# Mutating an antibody Fv against a Burkholderia glumae DUF7668 protein

The target is the DUF7668 domain-containing protein from Burkholderia glumae: MTNADIKSAVSEIVSLLAREDFDALDRRGTLAAGSKESLKNFVADYLRGARRLSMPPPSTYDELDVYETPEPQRRRVDFDLWVDGERSDLTAQIYVEEAPSGTVSALLYDIRVL

The starting Fv, with its heavy chain (HC) and light chain (LC) each numbered sequentially: VH: QVQLQESGPGLVKPSETLSLTCTVSGFSLDDFHDHWVRQAPGKGLEWLGVIEDEGVKSYNTPFTSRLTISVDTSKNQFSLKLSSVTAADTAVYYCARGEKHHLEHWGQGTLVTVSS VL: EIVLTQSPDFQSVTPKEKVTITCRASQSASNRLHWYQQKPDQSPKLLIKHAKILESGIPSRFSGSGSGTDFTLTINSLEAEDAATYYCQQKRSGKFTFGQGTKLEIK

Co-folded model of the target and the binder:
Amino acid sequence: MTNADIKSAVSEIVSLLAREDFDALDRRGTLAAGSKESLKNFVADYLRGARRLSMPPPSTYDELDVYETPEPQRRRVDFDLWVDGERSDLTAQIYVEEAPSGTVSALLYDIRVL
Amino acid sequence: QVQLQESGPGLVKPSETLSLTCTVSGFSLDDFHDHWVRQAPGKGLEWLGVIEDEGVKSYNTPFTSRLTISVDTSKNQFSLKLSSVTAADTAVYYCARGEKHHLEHWGQGTLVTVSS
Amino acid sequence: EIVLTQSPDFQSVTPKEKVTITCRASQSASNRLHWYQQKPDQSPKLLIKHAKILESGIPSRFSGSGSGTDFTLTINSLEAEDAATYYCQQKRSGKFTFGQGTKLEIK
């Protein structure tokens, strides 16, 4: 699994988050089962109604915090979300996994203040 | 307060495996990450790697082939194994616990000497 | 990979002076630059996080400034106990990097 694969998978999730489109994230199977409302509510509470998630600069994908997991075909990426055009401490934790077929998929596991 | 203490042999022979344990005690906040950092005598700090309690980890690039960091949450411990050591691995080894970006809590350090 | 270069390597200082130590990152670290103090024969101690935020329990004579590539640690009215080595640190790609250190000696 290449850095380009990880960047592509993460950017798809982050672009949906930047639109706050949790319905789309859920429909695509990129959320942990049953997590849509809890993630949506956590983000809403963080934003306090007045702020909005926004698209990160494209260069942020060249600096991804990528971690090894106990499963060698799987990586965890911690991505700081952008709020009103500025990098925040609201962090998406995303797992990226390569199937035996070579297909790369990603799961938004959690959103936390880090 | 969170306290960390390194333990393990202070003398290791060349080509063997350096093995250390860090015991964590006291109150700690959620989302801590467990690190190993070393310092050769008279030199600066060198970060070795980090592990979380679920086994998610990152190693400093020069050490990826020789380093293993492990966690045992049931004992509040994490460990370091560094294989194929040489005299260049002689250092004070620190364990540390921190948040995602920085290191708030440090052990006292333990000197490991690699010598025949 | 990102390199952190500190200046100066050494400085002899007099108590009550204002002391400035710099850290330059080879690539932007945004505000994600942290400072540590290591007194002789002691473990490092976190002083300043995210360039400017004092860690709890650190005296107010310490301050930090900067963003991007150029960062500064300032000690206003130096005390003898501040004789130590100071390190900057950042994280990129899940990996931590320390600067080479700046040693302060008291005259």
């Amino acid at each position: 699994m290449t850095n380009a694969d990880i960047k592509s998978a993460v950017s798809e999730i982050v672009s949906l988050l930047a639109r706050e489109d949790f319905d789309a994230l859920d429909r695509r199977g990129t959320l942990a089962a049953g997590s849509k409302e809890s993630l949506k509510n956590f983000v809403a509470d963080y934003l306090r109604g007045a702020r909005r998630l926004s698209m990160p600069p494209p260069s942020t994908y060249d600096e991804l915090d990528v971690y090894e997991t106990p499963e060698p075909q799987r990586r965890r990426v911690d991505f700081d979300l952008w709020v009103d055009g500025e990098r925040s401490d609201l962090t998406a934790q995303i797992y990226v996994e390569e199937a035996p077929s070579g297909t790369v998929s990603a799961l938004l596991y959690d959103i936390r203040v880090l | 307060q969170v306290q960390l203490q390194e333990s393990g042999p202070g003398l290791v022979k060349p080509s063997e495996t350096l093995s250390l344990t860090c015991t964590v005690s006291g109150f700690s906040l959620d989302d801590f990450h467990d690190h190993w950092v070393r310092q050769a005598p008279g030199k600066g700090l060198e970060w070795l790697g980090v592990i979380e309690d679920e086994g998610v980890k990152s190693y400093n690039t020069p050490f990826t082939s020789r380093l293993t960091i492990s966690v045992d949450t049931s004992k509040n411990q994490f460990s370091l194994k560094l294989s194929s050591v040489t005299a260049a691995d002689t250092a004070v080894y620190y364990c540390a616990r921190g948040e995602k970006h920085h290191l708030e809590h440090w052990g006292q350090g333990t000197l490991v000497t690699v010598s025949s | 990979e990102i390199v952190l270069t500190q200046s100066p390597d050494f400085q002899s200082v007099t108590p009550k002076e204002k002391v400035t130590i710099t850290c330059r990152a080879s690539q932007s670290a945004s505000n994600r630059l942290h400072w540590y103090q290591q007194k002789p024969d002691q473990s490092p101690k976190l002083l300043i996080k995210h360039a400017k935020i004092l860690e709890s329990g650190i005296p107010s004579r310490f301050s930090g400034s900067g963003s991007g590539t150029d960062f500064t640690l300032t000690i206003n009215s130096l005390e003898a106990e501040d004789a130590a080595t100071y390190y900057c640190q950042q994280k990129r790609s899940g990996k931590f990097t320390f600067g080479q250190g700046t040693k302060l000696e008291i005259k």

Every structure and binding outcome here is a prediction from a modelled interface, not a measurement.

## Round 1: LC Arg32 to Gln and LC Gly94 to Val

With LC Arg32 to Gln and LC Gly94 to Val, predicted affinity falls sharply, and the starting design remains the parent. In CDR-L1, Arg32 forms a salt bridge with target Asp80, whereas neutral Gln only grazes target Arg87. In CDR-L3, Val94 rests against target Asp65 but lacks glycine's backbone hydrogen bond to it.

The neighbours suffer too: LC Ser93 loses its backbone bond to Asp65, and LC Arg92 stops packing against target Glu63. A branched side chain may distort this loop, although either mutation could account for the drop.

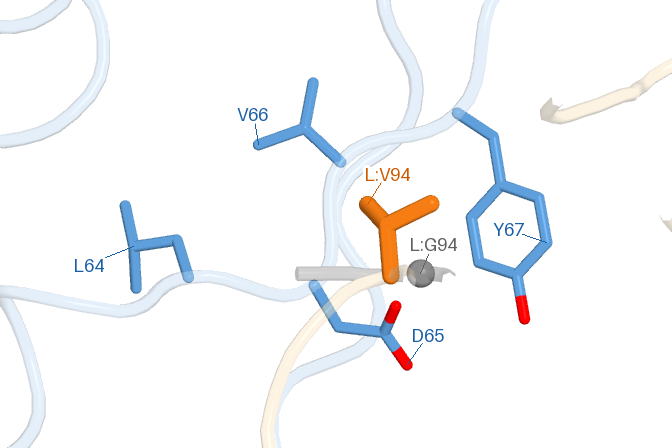
LC Gly94 to Val beside target Asp65 and Tyr67, with the old side chain gray, the new one orange and target residues blue. The close-ups each come from a single predicted structure, whose polar contacts are dashed; the text follows the consensus of the predictions, so the two can differ.

## Round 2: LC Arg32 to Gln and LC Lys91 to Pro

Pairing LC Arg32 to Gln with LC Lys91 to Pro gives a design that ranks lower than the parent and is dropped. Gln32 again gives up the bridge to target Asp80. Lys91, in CDR-L3, pairs with target Asp65, while proline finds no lasting contact. Both mutations remove a positive charge facing an aspartate, which probably explains the loss.

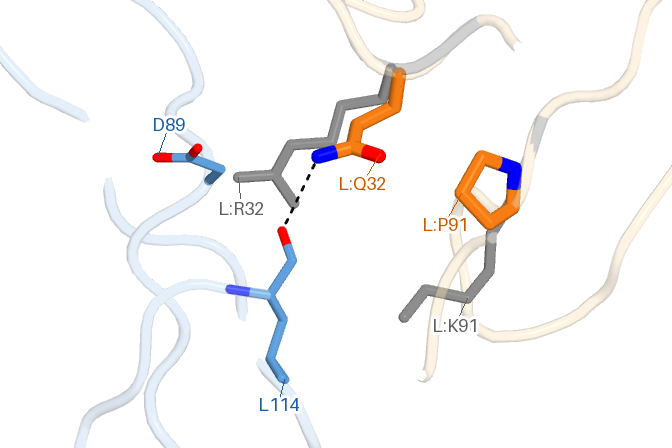
LC Arg32 to Gln and LC Lys91 to Pro with target Asp89 and Leu114, the parent overlaid on the new pose.

## Round 3: HC Val50 to Ile and LC Arg32 to Leu

After HC Val50 to Ile and LC Arg32 to Leu, the modelled interaction gets weaker, so neither is kept. Position 50 in CDR-H2 only brushes target Tyr67 with either side chain. Leu32 lies against target Arg87, removing a close approach of positive charges but also the Asp80 bridge. That bridge seems worth more than the relief, even with HC Lys100 now packing against target Asp78.

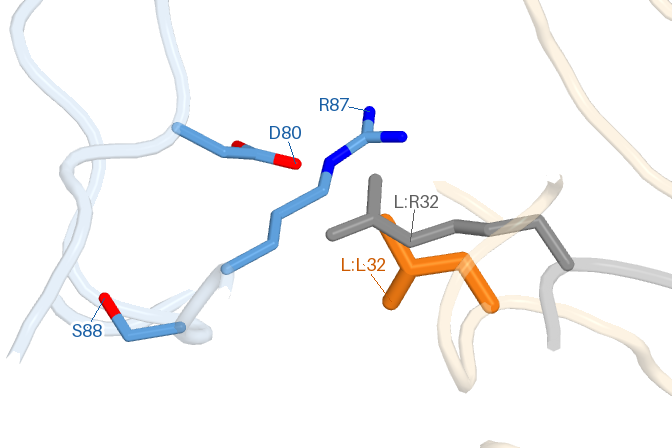
LC Arg32 to Leu near target Asp80, Arg87 and Ser88.

## Round 4: HC Lys57 to Arg

HC Lys57 to Arg raises predicted affinity, and this design becomes the parent. This CDR-H2 residue keeps its backbone-to-backbone hydrogen bond with target Glu68, and trades packing against Glu68 for a hydrogen bond to the backbone of target Thr69. As the only mutation, it earns the credit. Arginine preserves the charge but spreads more hydrogen-bond donors across its tip, which plausibly helps it reach that backbone.

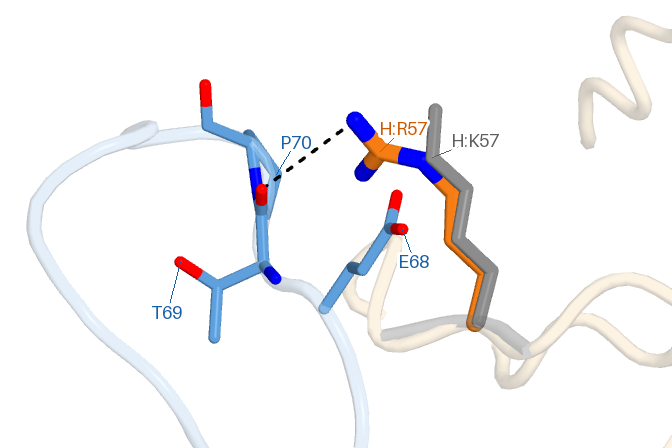
HC Lys57 to Arg alongside target Glu68, Thr69 and Pro70.

## Round 5: HC Gly55 to His and LC Lys91 to Tyr

The variant carrying HC Gly55 to His and LC Lys91 to Tyr is predicted to bind worse and is set aside. His55, like glycine, hardly meets the target. Tyr91 hydrogen-bonds to target Asp65 and packs against it, but cannot replace lysine's charge.

The pose also shifts: HC Arg57 now pairs with Asp65, and HC Val56 loses its packing against target Tyr67 and Arg76. New contacts from HC Glu52 and Arg57 to Tyr67 apparently fail to compensate.

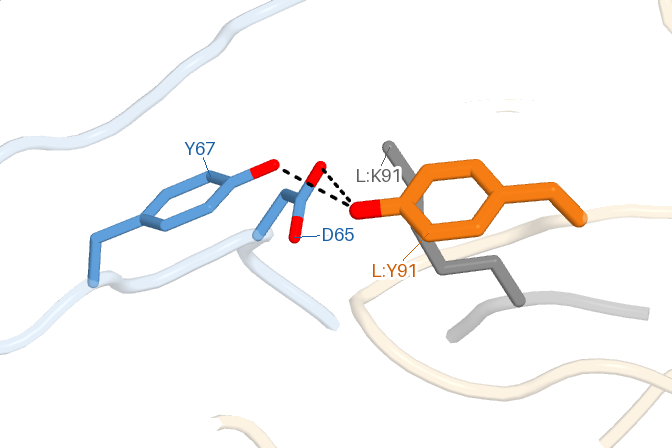
LC Lys91 to Tyr with target Asp65 and Tyr67.

## Round 6: LC Arg32 to Ala and LC Gly94 to Asn

LC Arg32 to Ala and LC Gly94 to Asn leave predicted affinity about level, and the parent stays. Alanine loses the bridge to target Asp80 and a hydrogen bond to the backbone of target Ser88. Asn94, unlike valine earlier, preserves the backbone bond to target Asp65. It also lies along target Asp65, Val66 and Tyr67 and hydrogen-bonds to the Val66 backbone. These gains may offset the loss at position 32, though heavy-chain contacts change as well.

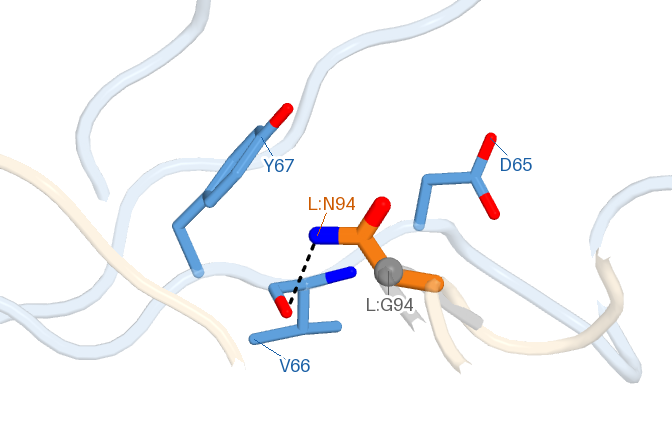
LC Gly94 to Asn next to target Asp65, Val66 and Tyr67.

## Round 7: HC Arg57 to Thr and HC His101 to Phe

Combining HC Arg57 to Thr with HC His101 to Phe ranks far lower, and both are discarded. In the parent, Arg57 bonds to the backbone at target Glu68 and Thr69, while His101 in CDR-H3 skims target Leu114. The variant cannot be placed reliably on the target, so its contacts offer no explanation.

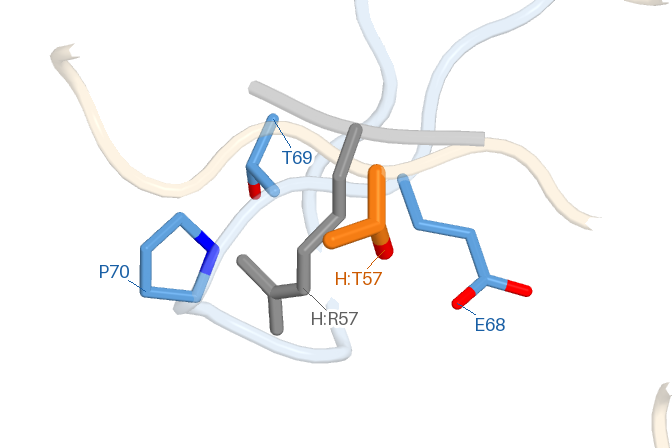
HC Arg57 to Thr with target Glu68, Thr69 and Pro70.

## Round 8: HC Asp31 to Gln and HC Arg57 to Asn

Predicted affinity hardly moves with HC Asp31 to Gln and HC Arg57 to Asn, so the parent is retained. In CDR-H1, position 31 exchanges a salt bridge with target Arg112 for a hydrogen bond to target Gln93. Asn57 loses the bond to target Thr69 but packs against Glu68 and keeps the backbone pairing there. Neutral polar residues thus appear tolerable at these positions, at least together.

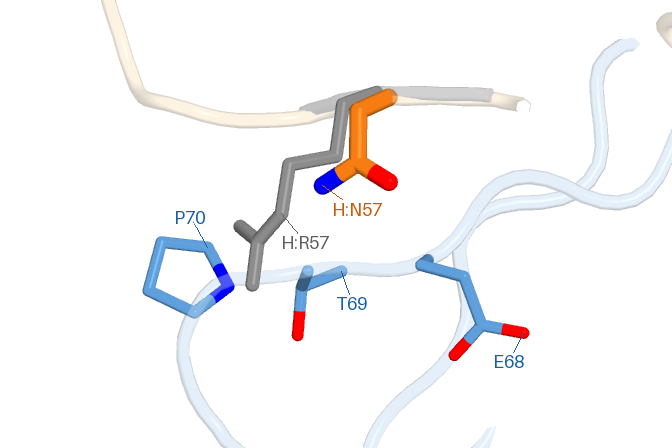
HC Arg57 to Asn beside target Glu68, Thr69 and Pro70.

## Round 9: HC His101 to Trp and LC Ser93 to Val

With HC His101 to Trp and LC Ser93 to Val, the design ranks about the same and is not adopted. Despite its size, Trp101 makes only glancing contact with target Asp80 and Leu114. Val93 replaces serine's hydrogen bond to target Glu63 with packing, and the backbone bond to target Asp65 survives. This suggests that the serine hydroxyl is dispensable.

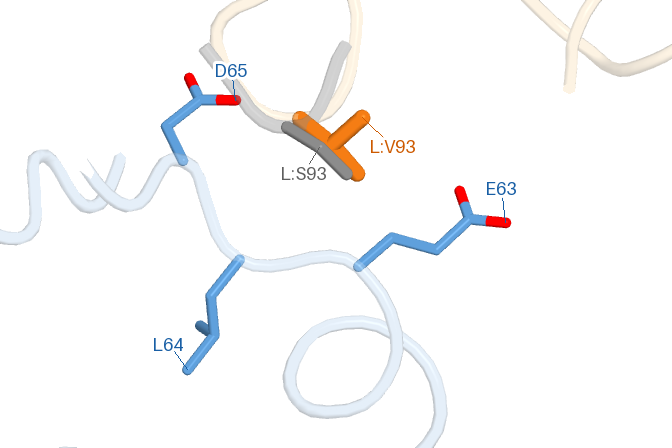
LC Ser93 to Val near target Glu63, Leu64 and Asp65.

## Round 10: HC Glu52 to Leu and HC Val56 to Ser

HC Glu52 to Leu and HC Val56 to Ser leave the modelled interaction essentially unchanged, and neither carries forward. Glu52 in CDR-H2 has mixed surroundings: it bridges to target Arg76 but sits near the negative charge of target Asp78. Leucine removes both effects and packs against target Tyr67 and Arg76, while HC Glu54 takes over the bridge. The smaller Ser56 still touches Arg76 but lets go of Tyr67. Gains and losses may cancel.

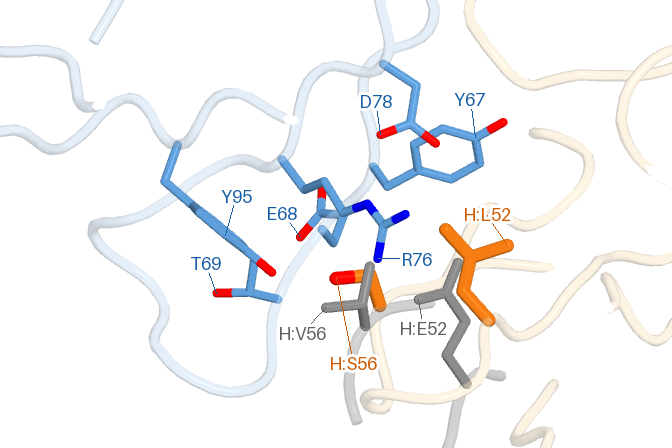
HC Glu52 to Leu and HC Val56 to Ser around target Tyr67, Arg76 and Asp78.

## Round 11: HC Gly55 to Ala and HC Val56 to Trp

On introducing HC Gly55 to Ala and HC Val56 to Trp, predicted affinity decreases steeply, and the parent stands. Gly55 normally lies lightly along target Glu68 to Pro70, with Val56 seated against target Tyr67 and Arg76. No dependable pose emerges for the variant. Crowding by tryptophan, or loss of glycine's backbone freedom, is possible but conjectural.

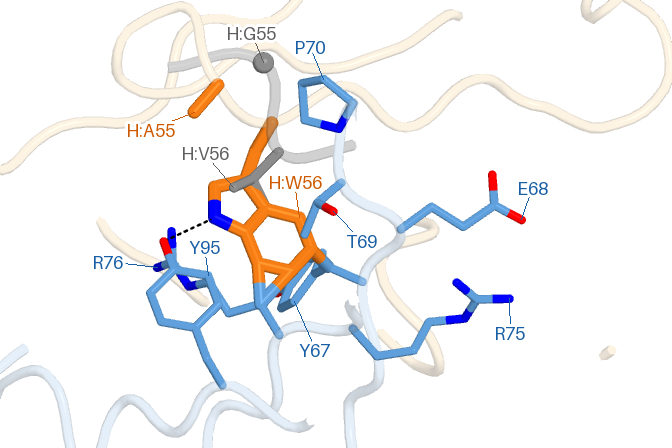
HC Gly55 to Ala and HC Val56 to Trp with target Tyr67, Pro70, Arg76 and Tyr95.

## Round 12: HC Asp53 to Glu and LC Ser93 to Gly

The design with HC Asp53 to Glu and LC Ser93 to Gly is predicted to bind better and becomes the new parent. Position 53 in CDR-H2 has no stable target contact before or after. Gly93 loses the hydrogen bond to target Glu63 and keeps the backbone bond to target Asp65. These contacts do not explain the gain. Glycine might let CDR-L3 settle more comfortably, but neither mutation is tested alone.

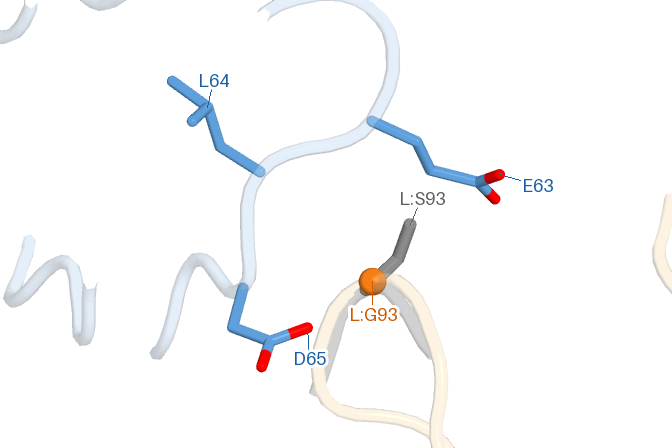
LC Ser93 to Gly beside target Glu63, Leu64 and Asp65.

## Round 13: HC Asp31 to Lys and LC Arg32 to Lys

HC Asp31 to Lys together with LC Arg32 to Lys makes the modelled interaction much weaker, and the pair is rejected. At HC position 31, a salt bridge with target Arg112 becomes a meeting of positive charges. LC Lys32 keeps the bridge to target Asp80 but loses the bond to the target's Ser88 backbone. Charge reversal is the likelier cause, since neutral Gln31 is tolerated in round 8, though Lys32 may contribute.

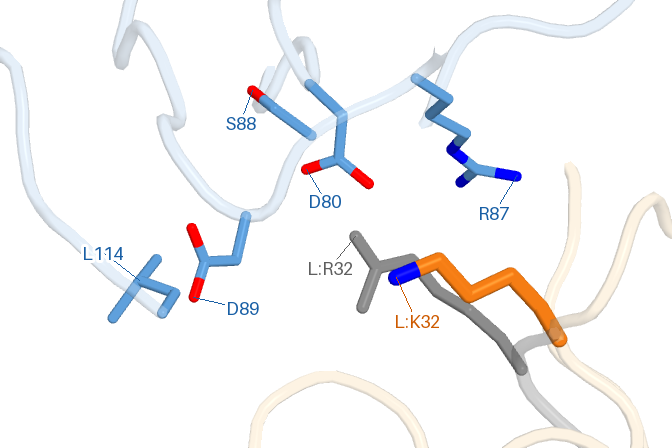
LC Arg32 to Lys among target Asp80, Arg87 and Ser88.

## Round 14: HC Val56 to Ser and HC His101 to Phe

With HC Val56 to Ser and HC His101 to Phe, predicted affinity falls a long way, leaving the parent in place. Ser56 hydrogen-bonds to target Arg76 instead of packing against it and Tyr67, and HC Glu54 gains a bridge to Arg76. Phe101 scarcely reaches target Asp80.

Unlike round 10, there is no Leu52 to cover Tyr67, which may make serine costlier here. Yet Phe101 also appears in the large drop of round 7, so either mutation could be responsible.

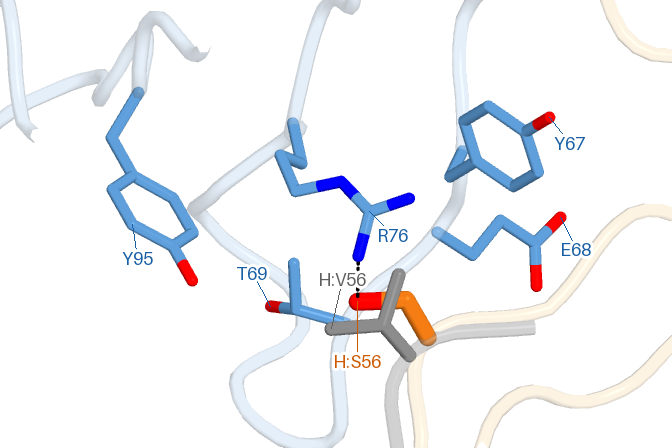
HC Val56 to Ser near target Tyr67, Arg76 and Tyr95.

## Round 15: LC Arg92 to Ser and LC Gly94 to Leu

LC Arg92 to Ser plus LC Gly94 to Leu ranks far below the parent and is dropped. The modelled pose is too uncertain to read contacts from. Serine cannot supply Arg92's salt bridge to target Glu63, and leucine might disturb Gly94's backbone bond to target Asp65, which is lost in the valine variant of round 1.

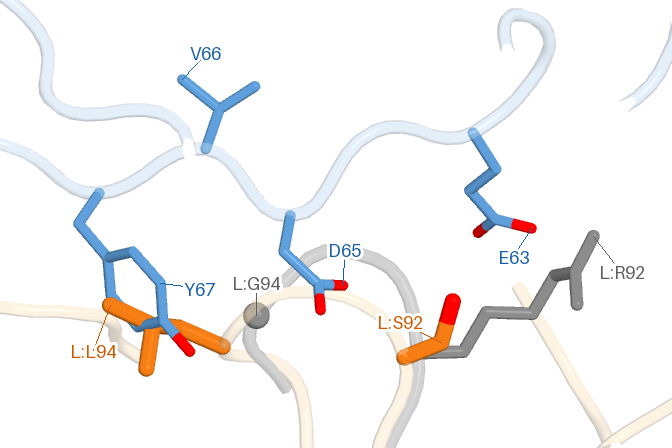
LC Arg92 to Ser and LC Gly94 to Leu, overlaid on the parent's pose, with target Glu63 and Asp65.

## Round 16: HC Gly55 to Leu and HC Val56 to Ile

After HC Gly55 to Leu and HC Val56 to Ile, the Fv is predicted to bind much worse, so neither is kept. Leu55 gains packing against target Pro70, and Ile56 retains valine's contacts with target Tyr67 and Arg76. Nothing there accounts for the drop. Every replacement of Gly55 so far accompanies a loss, hinting that the loop's shape depends on glycine.

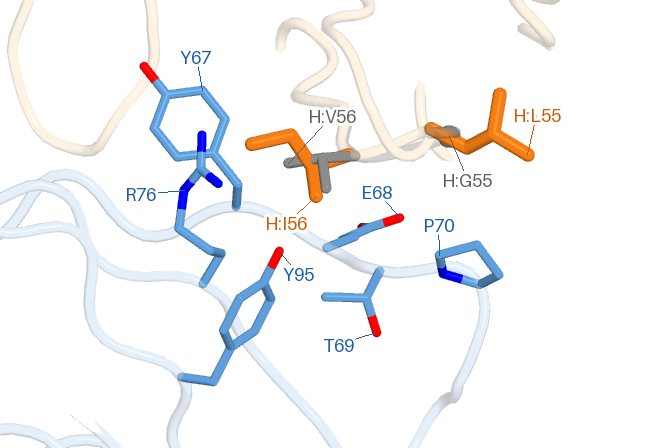
HC Gly55 to Leu and HC Val56 to Ile with target Tyr67, Pro70 and Arg76.

## Round 17: HC Val56 to Tyr and HC Ser58 to Val

HC Val56 to Tyr and HC Ser58 to Val bring a large decrease in predicted affinity, and the parent remains. Both original residues are small and lie against target Tyr67, with Val56 also meeting Arg76. Extra bulk may not fit around that ring, but without a trustworthy pose for the variant this is only an inference.

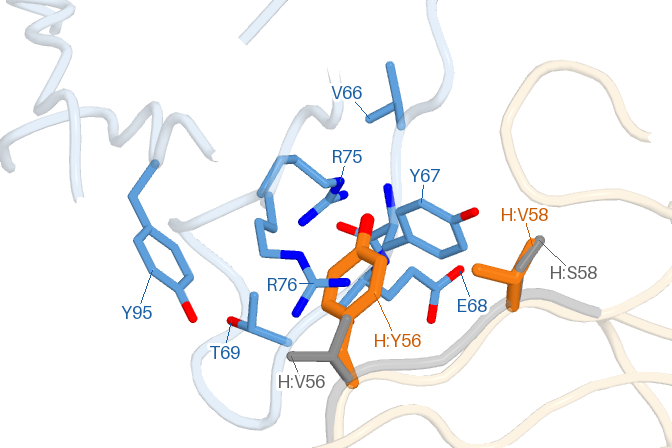
HC Val56 to Tyr and HC Ser58 to Val, overlaid on the parent's pose, around target Tyr67 and Arg76.

## Round 18: HC Glu52 to Leu and HC Lys100 to Arg

With HC Glu52 to Leu and HC Lys100 to Arg, the modelled interaction gets stronger, and both are kept. Lys100 in CDR-H3 bridges to target Asp80, hydrogen-bonds to Thr91 and packs against Leu114. Arginine extends the salt bridging to target Asp65 and Asp78, bonds to the Asp78 backbone, and rests against Asp78, Thr91 and Leu114. Its broad guanidinium group seems well suited to this acidic cluster.

Leu52 packs against target Tyr67 and removes a negative charge near Asp78. The bridge to target Arg76 passes to HC Glu53, introduced in round 12, and HC Arg57 adds packing against target Glu68 and Thr69. The mutations may cooperate, and their shares cannot be separated.

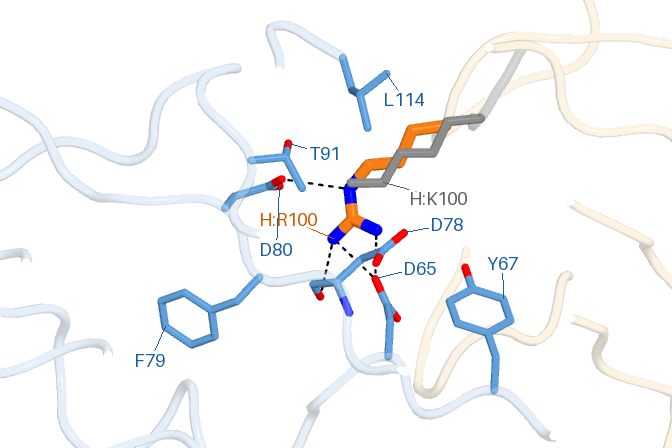
HC Lys100 to Arg among target Asp65, Asp78, Asp80, Thr91 and Leu114.

## The resulting design

The best design comes from round 18 and ranks far higher than the start, with a confidently predicted interface. It carries HC Glu52 to Leu, Asp53 to Glu, Lys57 to Arg and Lys100 to Arg, along with LC Ser93 to Gly.

Its sequence: VH: QVQLQESGPGLVKPSETLSLTCTVSGFSLDDFHDHWVRQAPGKGLEWLGVILEEGVRSYNTPFTSRLTISVDTSKNQFSLKLSSVTAADTAVYYCARGERHHLEHWGQGTLVTVSS VL: EIVLTQSPDFQSVTPKEKVTITCRASQSASNRLHWYQQKPDQSPKLLIKHAKILESGIPSRFSGSGSGTDFTLTINSLEAEDAATYYCQQKRGGKFTFGQGTKLEIK

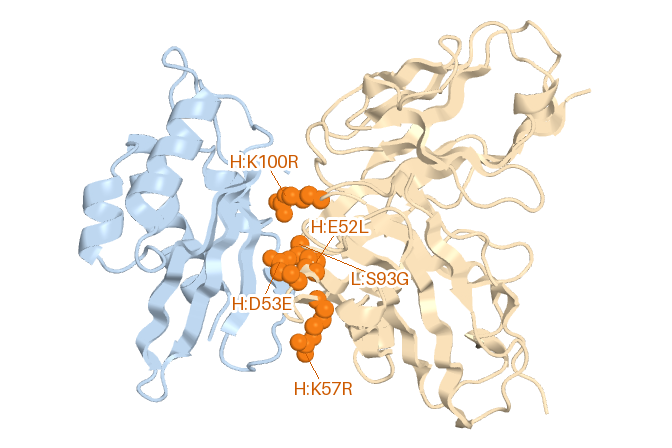
The whole final complex, with the target pale blue, the binder pale orange and side chains that differ from the start as orange spheres.

## What this target wants from a binder

The predictions favor positive side chains facing the target's acidic residues: HC Arg100 at Asp65, Asp78 and Asp80, LC Lys91 at Asp65, LC Arg92 at Glu63, and LC Arg32 at Asp80. Acidic HC Asp31 and Glu53 complement target Arg112 and Arg76, respectively.

Around target Tyr67, they favor modestly sized packing residues, namely HC Leu52, Val56 and Ser58. Backbone hydrogen bonds complete the interface, with HC Arg57 engaging target Glu68 and Thr69, and LC Gly93 and Gly94 engaging Asp65.

Because most mutations come in pairs, the warnings are tentative. The predictions argue against a positive charge at HC 31, replacing HC Gly55, aromatic bulk at HC 56, phenylalanine at HC 101 and branched hydrophobic residues at LC 94. They also disfavor giving up a light-chain salt bridge without compensating contacts.